# Designing a minibinder for a Bacteroides glycosyltransferase

A protein surface that mixes strands, helices and loops poses two chemical problems at once. Its exposed backbone groups need hydrogen-bond partners to replace water, and its nonpolar side chains need neighbors of complementary shape. Here a 63-residue minibinder meets such a site on a Bacteroides glycosyltransferase, or possibly one domain of it. All structures and outcomes here come from prediction, not from experiment.

Target sequence: MANNLKLLIDSAKILQNNSVQVLIYGDGEDRAFLEHYCEEQQITNVKFKAKWTSPEYVPYILSKADVNALNYSTNFGKYGGSMNKMFLGLASGKPLCCNVGMPYSIILEEGVGIDCKLTDPQDYAAAILSLKNLPSDEYQTICNKAKKAAEKYDYAKLCVKFKDVCNL

Starting binder: MLRIIIDPDGEDFEFDYDDDLDENNPDPAQFFAYQYFYSILKKKGDEEGIKRLKAEYRKMQAQ

The predicted pose of the binder on its target:
């Protein structure tokens, strides 16, 4: 976990003069270390937000972004467990940036952002810049596609059904 | 100003895809939901749960 957030933070450092701000919500074992790391490296465009957010507020938070990031570890290369975040991200109507290159990527198939294996901060920064540099009409087209894609998939209902079948 | 929001999952676990799933151009939501629960059941050694999960997935594909 720490290595993947550190990758994004290092990418944000590269972008410090590019009007990019990264907002990190949630808690974890590495949060204190990463906050300290930002101080030591003089990284000023990364902000650590609430450690815990009630699920009903998550859509509101995601709606405040210009891009929502799905930042997984390389060991998350098989991406089942955090897909709820991806579908919540689609529902936000914002472009998505995913660092793993999912097989059968909904992001790529629906044209709603970037989904590729990003293991180098420079490559991750370049992916972020490509979204930042989109013309306004192309950006809005992606947002509309994200909203339509979210209506297409009923992932929450699928998860309830599978959970029931599995006695989980 | 481009604002990027990330909500890191507090739990970190590895997933293994079901390699026996012979799938070409699957419904991504069904595929990823399946693989999530498959990974959980495999880690628990719940072979009967896996059989039930596979049966339900196949029914969805037939529709």
């Amino acid at each position: 976990m720490a290595n993947n957030l550190k990758l994004l933070i290092d990418s944000a450092k590269i972008l410090q003069n590019n009007s990019v701000q990264v907002l990190i919500y949630g808690d974890g074992e590495d949060r204190a270390f990463l906050e300290h790391y930002c101080e030591e490296q003089q990284i000023t465009n990364v902000k650590f937000k609430a450690k815990w957010t009630s699920p009903e507020y998550v859509p509101y938070i995601l709606s405040k972004a210009d891009v929502n990031a799905l930042n997984y570890s390389t060991n998350f290369g098989k991406y089942g467990g955090s897909m709820n975040k991806m579908f919540l991200g689609l529902a936000s109507g914002k472009p998505l940036c995913c660092n793993v290159g999912m097989p059968y990527s909904i992001i790529l198939e629906e044209g709603v952002g970037i989904d590729c294996k990003l293991t180098d901060p420079q490559d991750y920064a370049a992916a972020i810049l490509s979204l930042k540099n989109l013309p306004s009409d192309e950006y809005q087209t992606i947002c509309n596609k994200a909203k339509k894609a979210a209506e297409k998939y009923d992932y929450a209902k699928l998860c309830v059904k599978f959970k029931d079948v599995c006695n989980l | 100003m481009l604002r990027i929001i990330i909500d890191p999952d507090g739990e970190d676990f590895e997933f293994d895809y079901d390699d026996d799933l012979d799938e070409n151009n699957p419904d991504p939501a069904q595929f990823f939901a399946y693989q999530y629960f498959y990974s959980i059941l495999k880690k628990k050694g719940d072979e009967e749960g896996i059989k039930r999960l596979k049966a339900e997935y196949r029914k969805m594909q037939a529709q």

The binder's N-terminal strand runs between the target segments S19–Y25 and D66–A69, hydrogen bonding to both. Its two helices lie against a largely nonpolar surface that includes target F87, Y155, L158 and F162. Each candidate alters the template, the best design so far, and is compared with it. Changes always refer to the binder.

## D7N/E14R

Predicted affinity falls with D7N/E14R, and the template stays. At the end of the binder's strand, D7 makes a backbone-mediated hydrogen bond to target K85, whereas N7 rests against target Y25 instead. In the next loop, R14 reaches target Y79, where E14 had no lasting partner. Removing two negative charges near a lysine may be unfavorable, although neither change is tested alone.

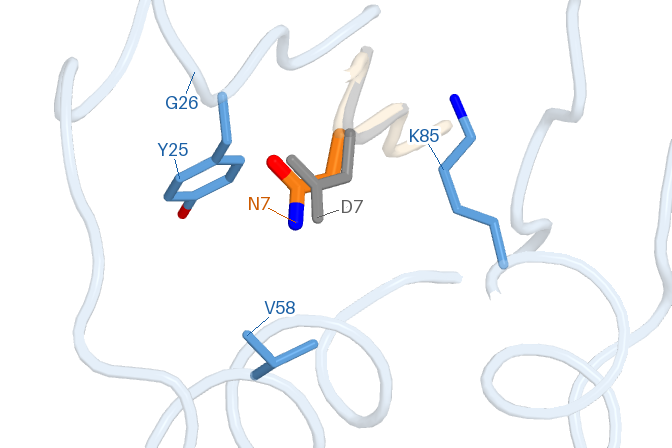
D7N near target Y25 and K85, with the old side chain gray, the new one orange and target residues blue. Dashes in these pictures mark polar contacts in a single prediction; only those that persist from model to model count as bonds in the text.

## F15Y/L53V

The modelled interaction gets stronger with F15Y/L53V, which becomes the template. Adding a hydroxyl to the loop's aromatic ring accompanies a move from target K78 to Y79, and binder F13 gains a backbone hydrogen bond with target G81. In the second helix, the smaller V53 keeps leucine's contacts with target F162 and C166. The loop may be better seated, but either change could be responsible.

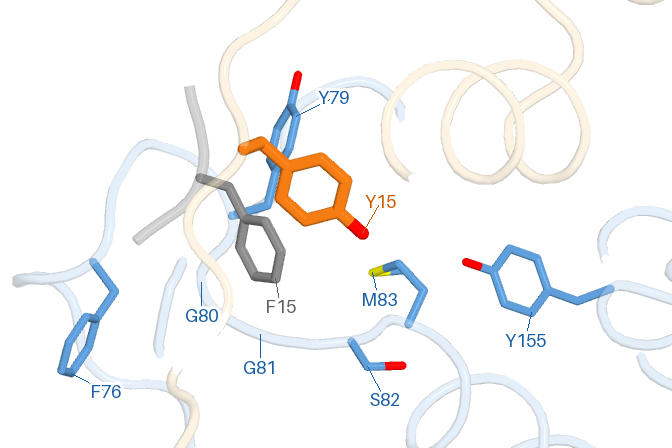
F15Y with target Y79, G81 and M83.

## A33V/L41S

With A33V/L41S, predicted affinity decreases sharply, and the pair is discarded. The model can no longer place the binder reliably. In the template's first helix, A33 sits against target Y155 and F162, and L41 against target C166 and L168. Valine may crowd a space suited to a methyl group, while serine gives up nonpolar surface.

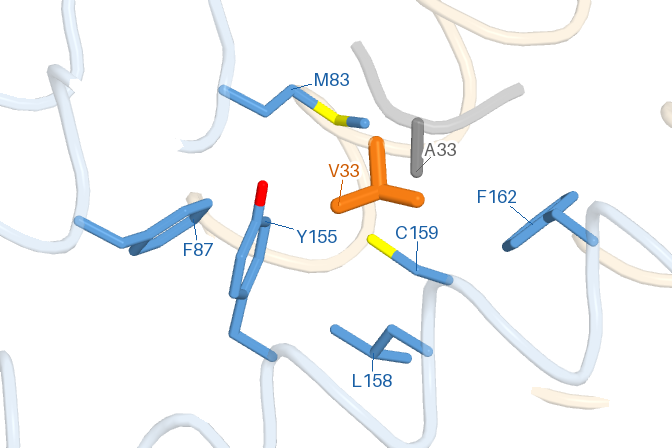
A33V among target F87, Y155 and F162.

## I5D/V53L

I5D/V53L is inferior by the score and is not kept. Binder I5 lies against target L23, Y25, I61 and A65 while its backbone pairs with target V67 and A69. D5 only grazes target Y25 and A69, and the strand pairing is lost here. L53 retains the same partners as valine, so the likelier cause is the cost of putting a carboxylate in nonpolar surroundings.

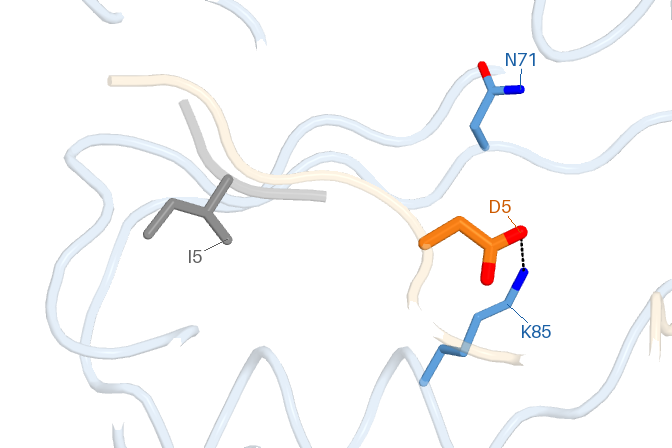
I5D near target N71 and K85, with the old binder superimposed on the new pose.

## L2F/Y36H

L2F/Y36H leaves predicted affinity essentially unchanged, so the template stands. F2 preserves leucine's backbone bonds to target S19 and Q21, and its ring extends to target I128 and L131. In the first helix, H36 merely brushes target Y155, as tyrosine did. Position 2 appears to have room for a larger hydrophobe, though the added contact brings this pair no net gain.

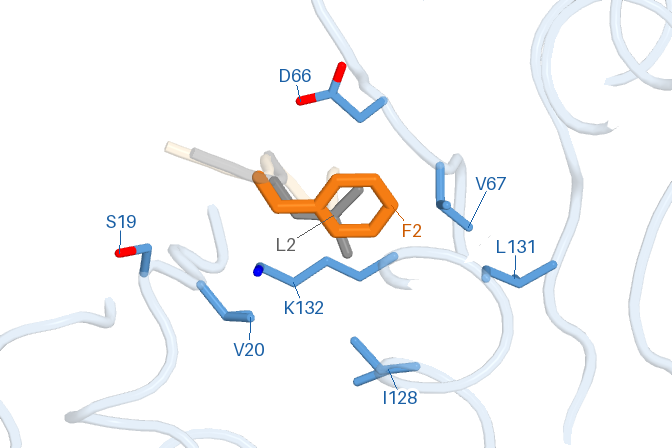
L2F beside target V67, I128 and L131.

## I5T/A29K

The modelled interaction gets much weaker with I5T/A29K, and both changes are dropped. No dependable binding arrangement emerges. Threonine keeps isoleucine's branched shape but brings a hydroxyl toward target L23 and I61. Lysine puts a long, charged chain where A29, in the first helix, fits against target F87 and Y153. Either could disrupt the interface.

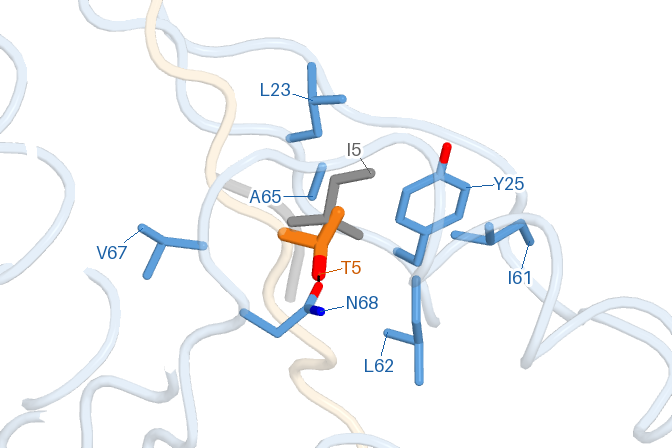
I5T among target L23, Y25 and I61.

## P8A/D27N

Predicted affinity rises with P8A/D27N, and this candidate is the new template. Just past the binder's strand, P8 touches target L5, I24 and Y25. A8 keeps the contact with target L5 and adds a backbone hydrogen bond with target Y25. Alanine has the amide hydrogen that proline lacks, which plausibly lets the strand pairing extend. N27, just before the first helix, only skims target Y153, as aspartate did, though losing the charge may also matter.

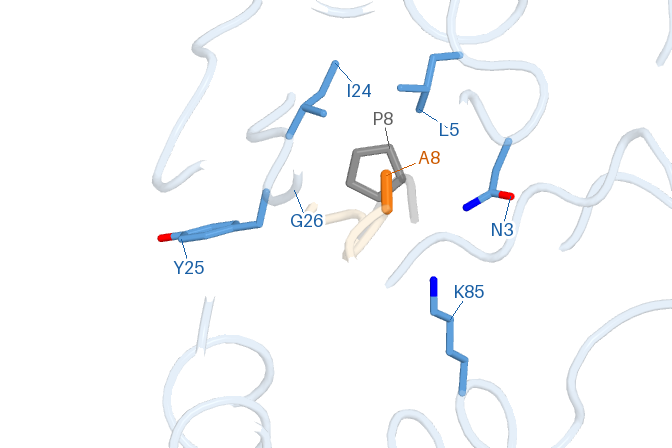
P8A near target L5, I24 and Y25.

## I4W/F32I

I4W/F32I is far inferior by the score and is set aside. In the strand, I4 contacts target V22 and I128. W4 keeps the backbone pairing and reaches further, to residues including target L8, C97 and Y124. In the first helix, F32 spans target Y79, M83, F87 and I106, of which I32 retains only M83. The indole may be too bulky, the lost phenyl ring may leave a gap, or both. A wider reach need not mean a better fit.

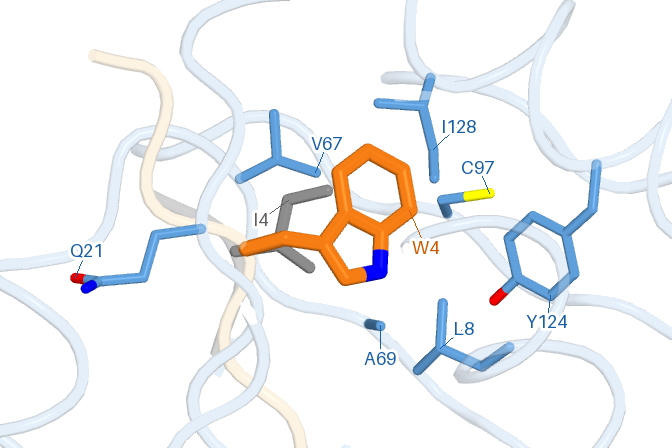
I4W among target L8, C97, Y124 and I128.

## D9W/Y15L

The modelled interaction is about as strong with D9W/Y15L, and the template is retained. Both changes lie in the loop after the strand. W9 keeps aspartate's backbone-mediated bond to target K85, spreads across target I24–G28 and hydrogen bonds to target D30. L15 trades tyrosine's bond to the target M83 backbone for a backbone bond with target G80. The contacts do not explain why so much new surface yields no gain.

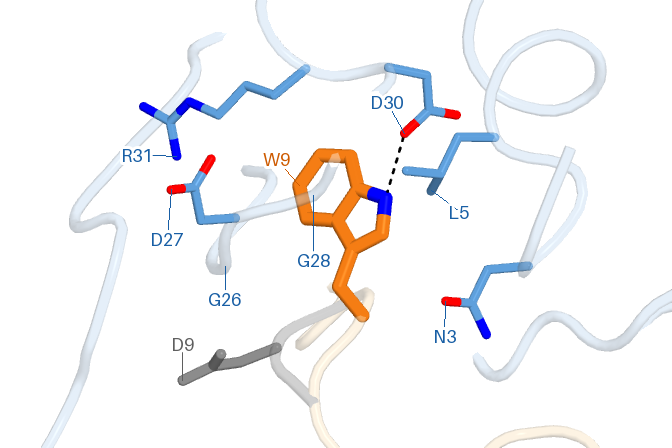
D9W beside target G26, D30 and R31.

## L2A/I4E

Predicted affinity decreases with L2A/I4E, so neither change is kept. Binder L2 and I4 normally pair with the backbone of target S19, Q21 and L23 and contact target V22, V67 and I128. Neither replacement holds a lasting contact, and the binder shifts position. Trimming one hydrophobe and charging the other probably removes the packing that keeps the strand aligned.

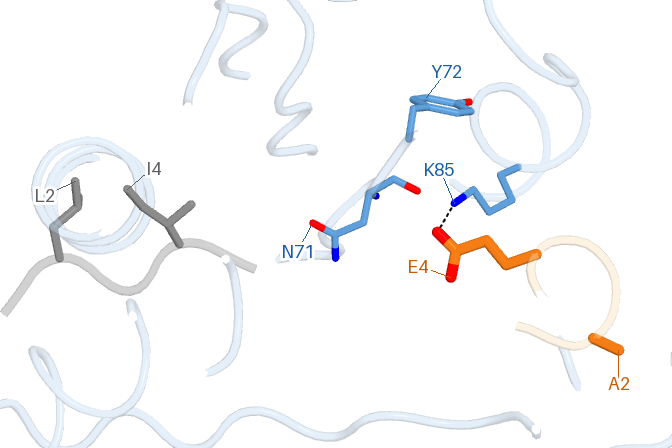
L2A and I4E with target N71, Y72 and K85, the old binder superimposed on the new pose.

## A29L/A33V

A29L/A33V brings a steep fall in predicted affinity and is rejected. The binder's placement becomes uncertain. These alanines sit one helical turn apart, facing target F87, Y153, Y155 and F162. Both replacements are nonpolar, which points to size as the problem. Every candidate enlarging either alanine has fared very poorly, suggesting a close approach to these rings, though no such change is isolated.

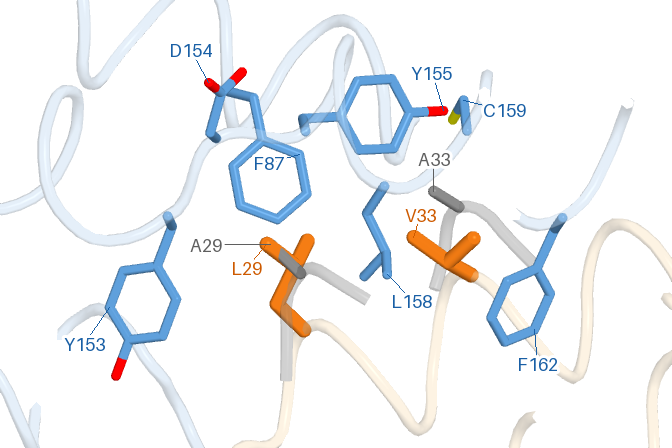
A29L and A33V facing target F87, Y153, Y155 and F162.

## L41N/M60I

Predicted affinity holds roughly level with L41N/M60I, and the template remains. N41 loses leucine's contact with target L168 and scarcely reaches target C166, while binder K44 gains a hydrogen bond to the target N167 backbone. In the second helix, I60 keeps methionine's partners, target L158, K161 and F162. Tolerance of a polar residue at 41 suggests that A33V was the more damaging part of A33V/L41S.

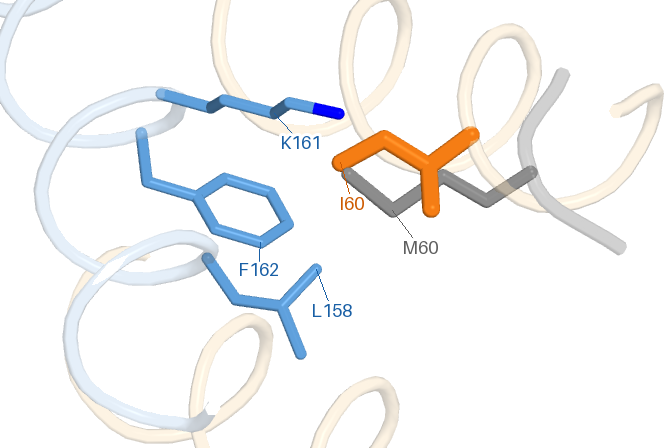
M60I against target L158, K161 and F162.

## R3L/I4P

The modelled interaction gets weaker with R3L/I4P, which is not carried forward. Binder R3 pairs with the backbone of target D66 and V67, and I4 with that of target Q21 and L23. L3 makes only glancing contacts, P4 lies against target A65, and binder I5 now pairs with target L23. Proline cannot donate a backbone hydrogen bond, and it probably forces the strand out of register.

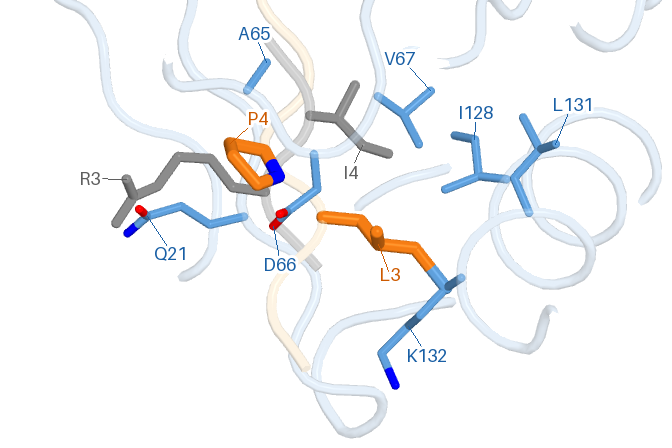
R3L and I4P near target Q21, A65, D66 and V67.

## F31A/V53I

Predicted affinity increases with F31A/V53I, making it the template. In the first helix, A31 gives up most of phenylalanine's contact with target Y79. I53 adds a carbon to the side chain facing target F162 and C166. Elsewhere, binder E11 gains a hydrogen bond to target S82, and binder N27 gains one to the target Y153 backbone. Isoleucine may fill its space better, or removing the ring may let the neighboring loops settle.

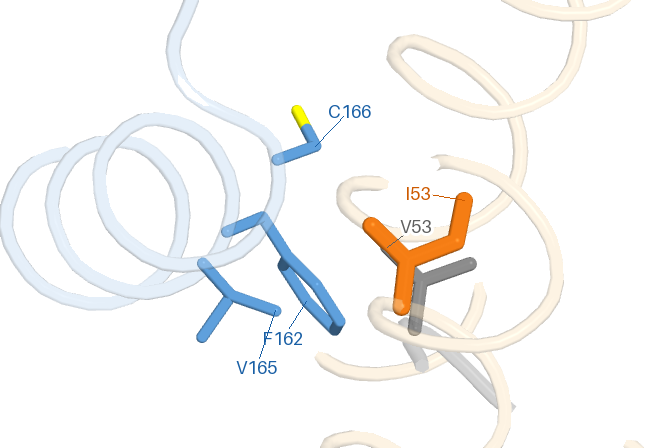
V53I beside target F162, V165 and C166.

## L2D/I5L

L2D/I5L is inferior by the score, and the template is unchanged. Both strand positions lose their backbone bonds. D2 only brushes target S19, Q21 and D66, and may be repelled by the last of these. L5 makes faint contact with target L23 and Y25, where isoleucine was well seated. Leucine lacks the β-branching that favors strands, but the accompanying charge obscures its own effect.

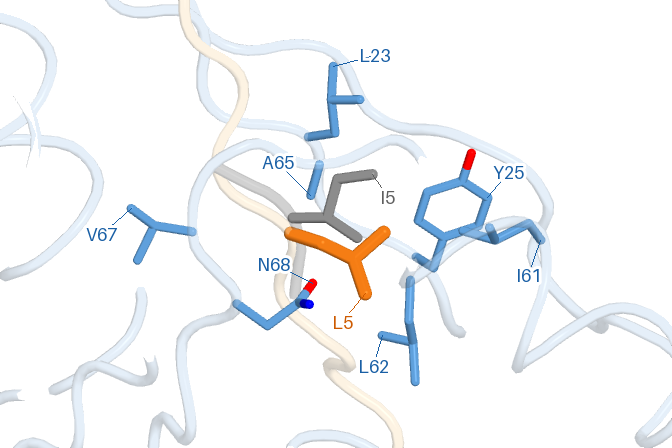
I5L among target L23, Y25, I61 and V67.

## D7V/D9Y

With D7V/D9Y, predicted affinity falls, and the pair is dropped. Both aspartates lose their backbone-mediated bonds to target K85. V7 instead contacts target L62, while Y9 lightly touches target N3, D27 and V58. Since D9W was tolerated and both candidates replacing D7 lose ground, position 7 appears the more sensitive.

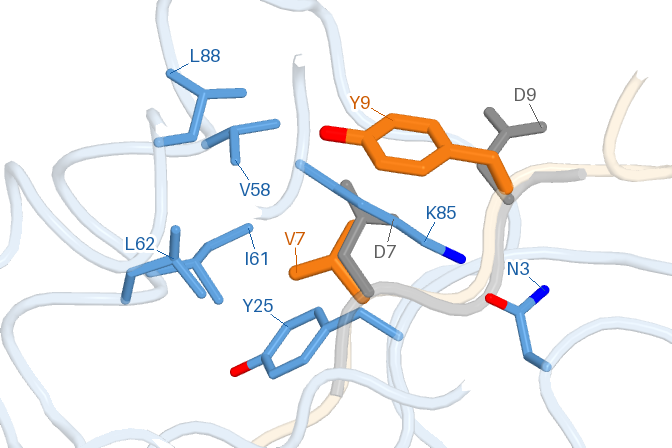
D7V and D9Y near target N3, V58, L62 and K85.

## A8P/I53L

Restoring two starting residues with A8P/I53L makes the modelled interaction weaker, so the template stays. P8 still touches target Y25 but loses the backbone bond to it and the contact with target L5, supporting the earlier argument for alanine. L53 has the same partners as isoleucine, so contacts reveal little about its role.

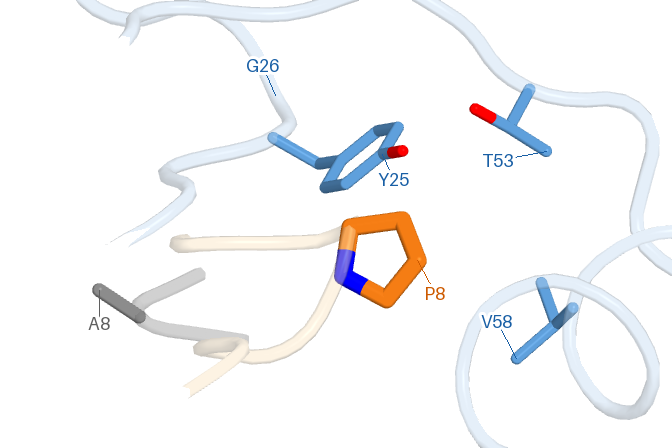
A8P near target Y25 and G26, with the old binder superimposed on the new pose.

## L2I/F37V

Predicted affinity decreases with L2I/F37V, which is also discarded. I2 keeps the strand's backbone bonds but loses contact with target V67. In the first helix, F37 spans target C159, F162, K163 and L168, whereas V37 reaches only F162. The lost aromatic surface is the likelier cause, although L2I may contribute.

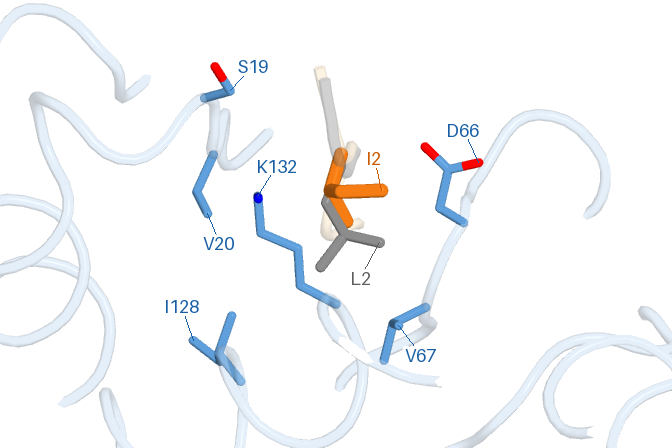
L2I beside target S19, D66, V67 and K132.

## What the target wants from a binder

The best design carries P8A, F15Y, D27N, F31A and L53I. It is far superior to the start by the score, and its interface is predicted with confidence.

Final binder: MLRIIIDADGEDFEYDYDDDLDENNPNPAQAFAYQYFYSILKKKGDEEGIKRIKAEYRKMQAQ

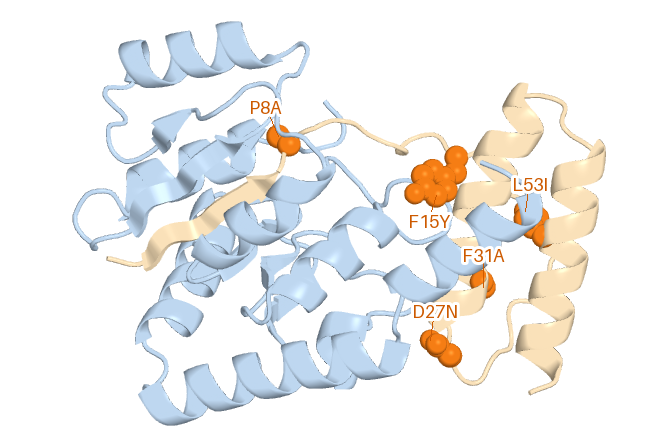
The final complex, with the target pale blue, the binder pale orange and side chains that differ from the start as orange spheres.

Because the changes come in pairs, preferences at single positions remain inferences. The predictions favor a binder strand that pairs with both target S19–Y25 and D66–A69, with leucine or phenylalanine at 2 and isoleucine at 4 and 5. They favor aspartate at 7, near target K85, and alanine at 8, whose backbone can bond to target Y25. Proline at 4 or 8, acidic residues at 2, 4 or 5, and tryptophan at 4 all appear in weaker models.

In the binder's helices, the predictions favor alanine at 29 and 33 against the target's aromatic rings, with phenylalanine at 32 and 37 covering the broader surfaces alongside. Enlarging those alanines or shrinking those rings is best avoided. A β-branched hydrophobe at 53, facing target F162 and C166, accompanies higher predicted affinity, while positions 9, 15, 31, 36, 41 and 60 appear more accommodating.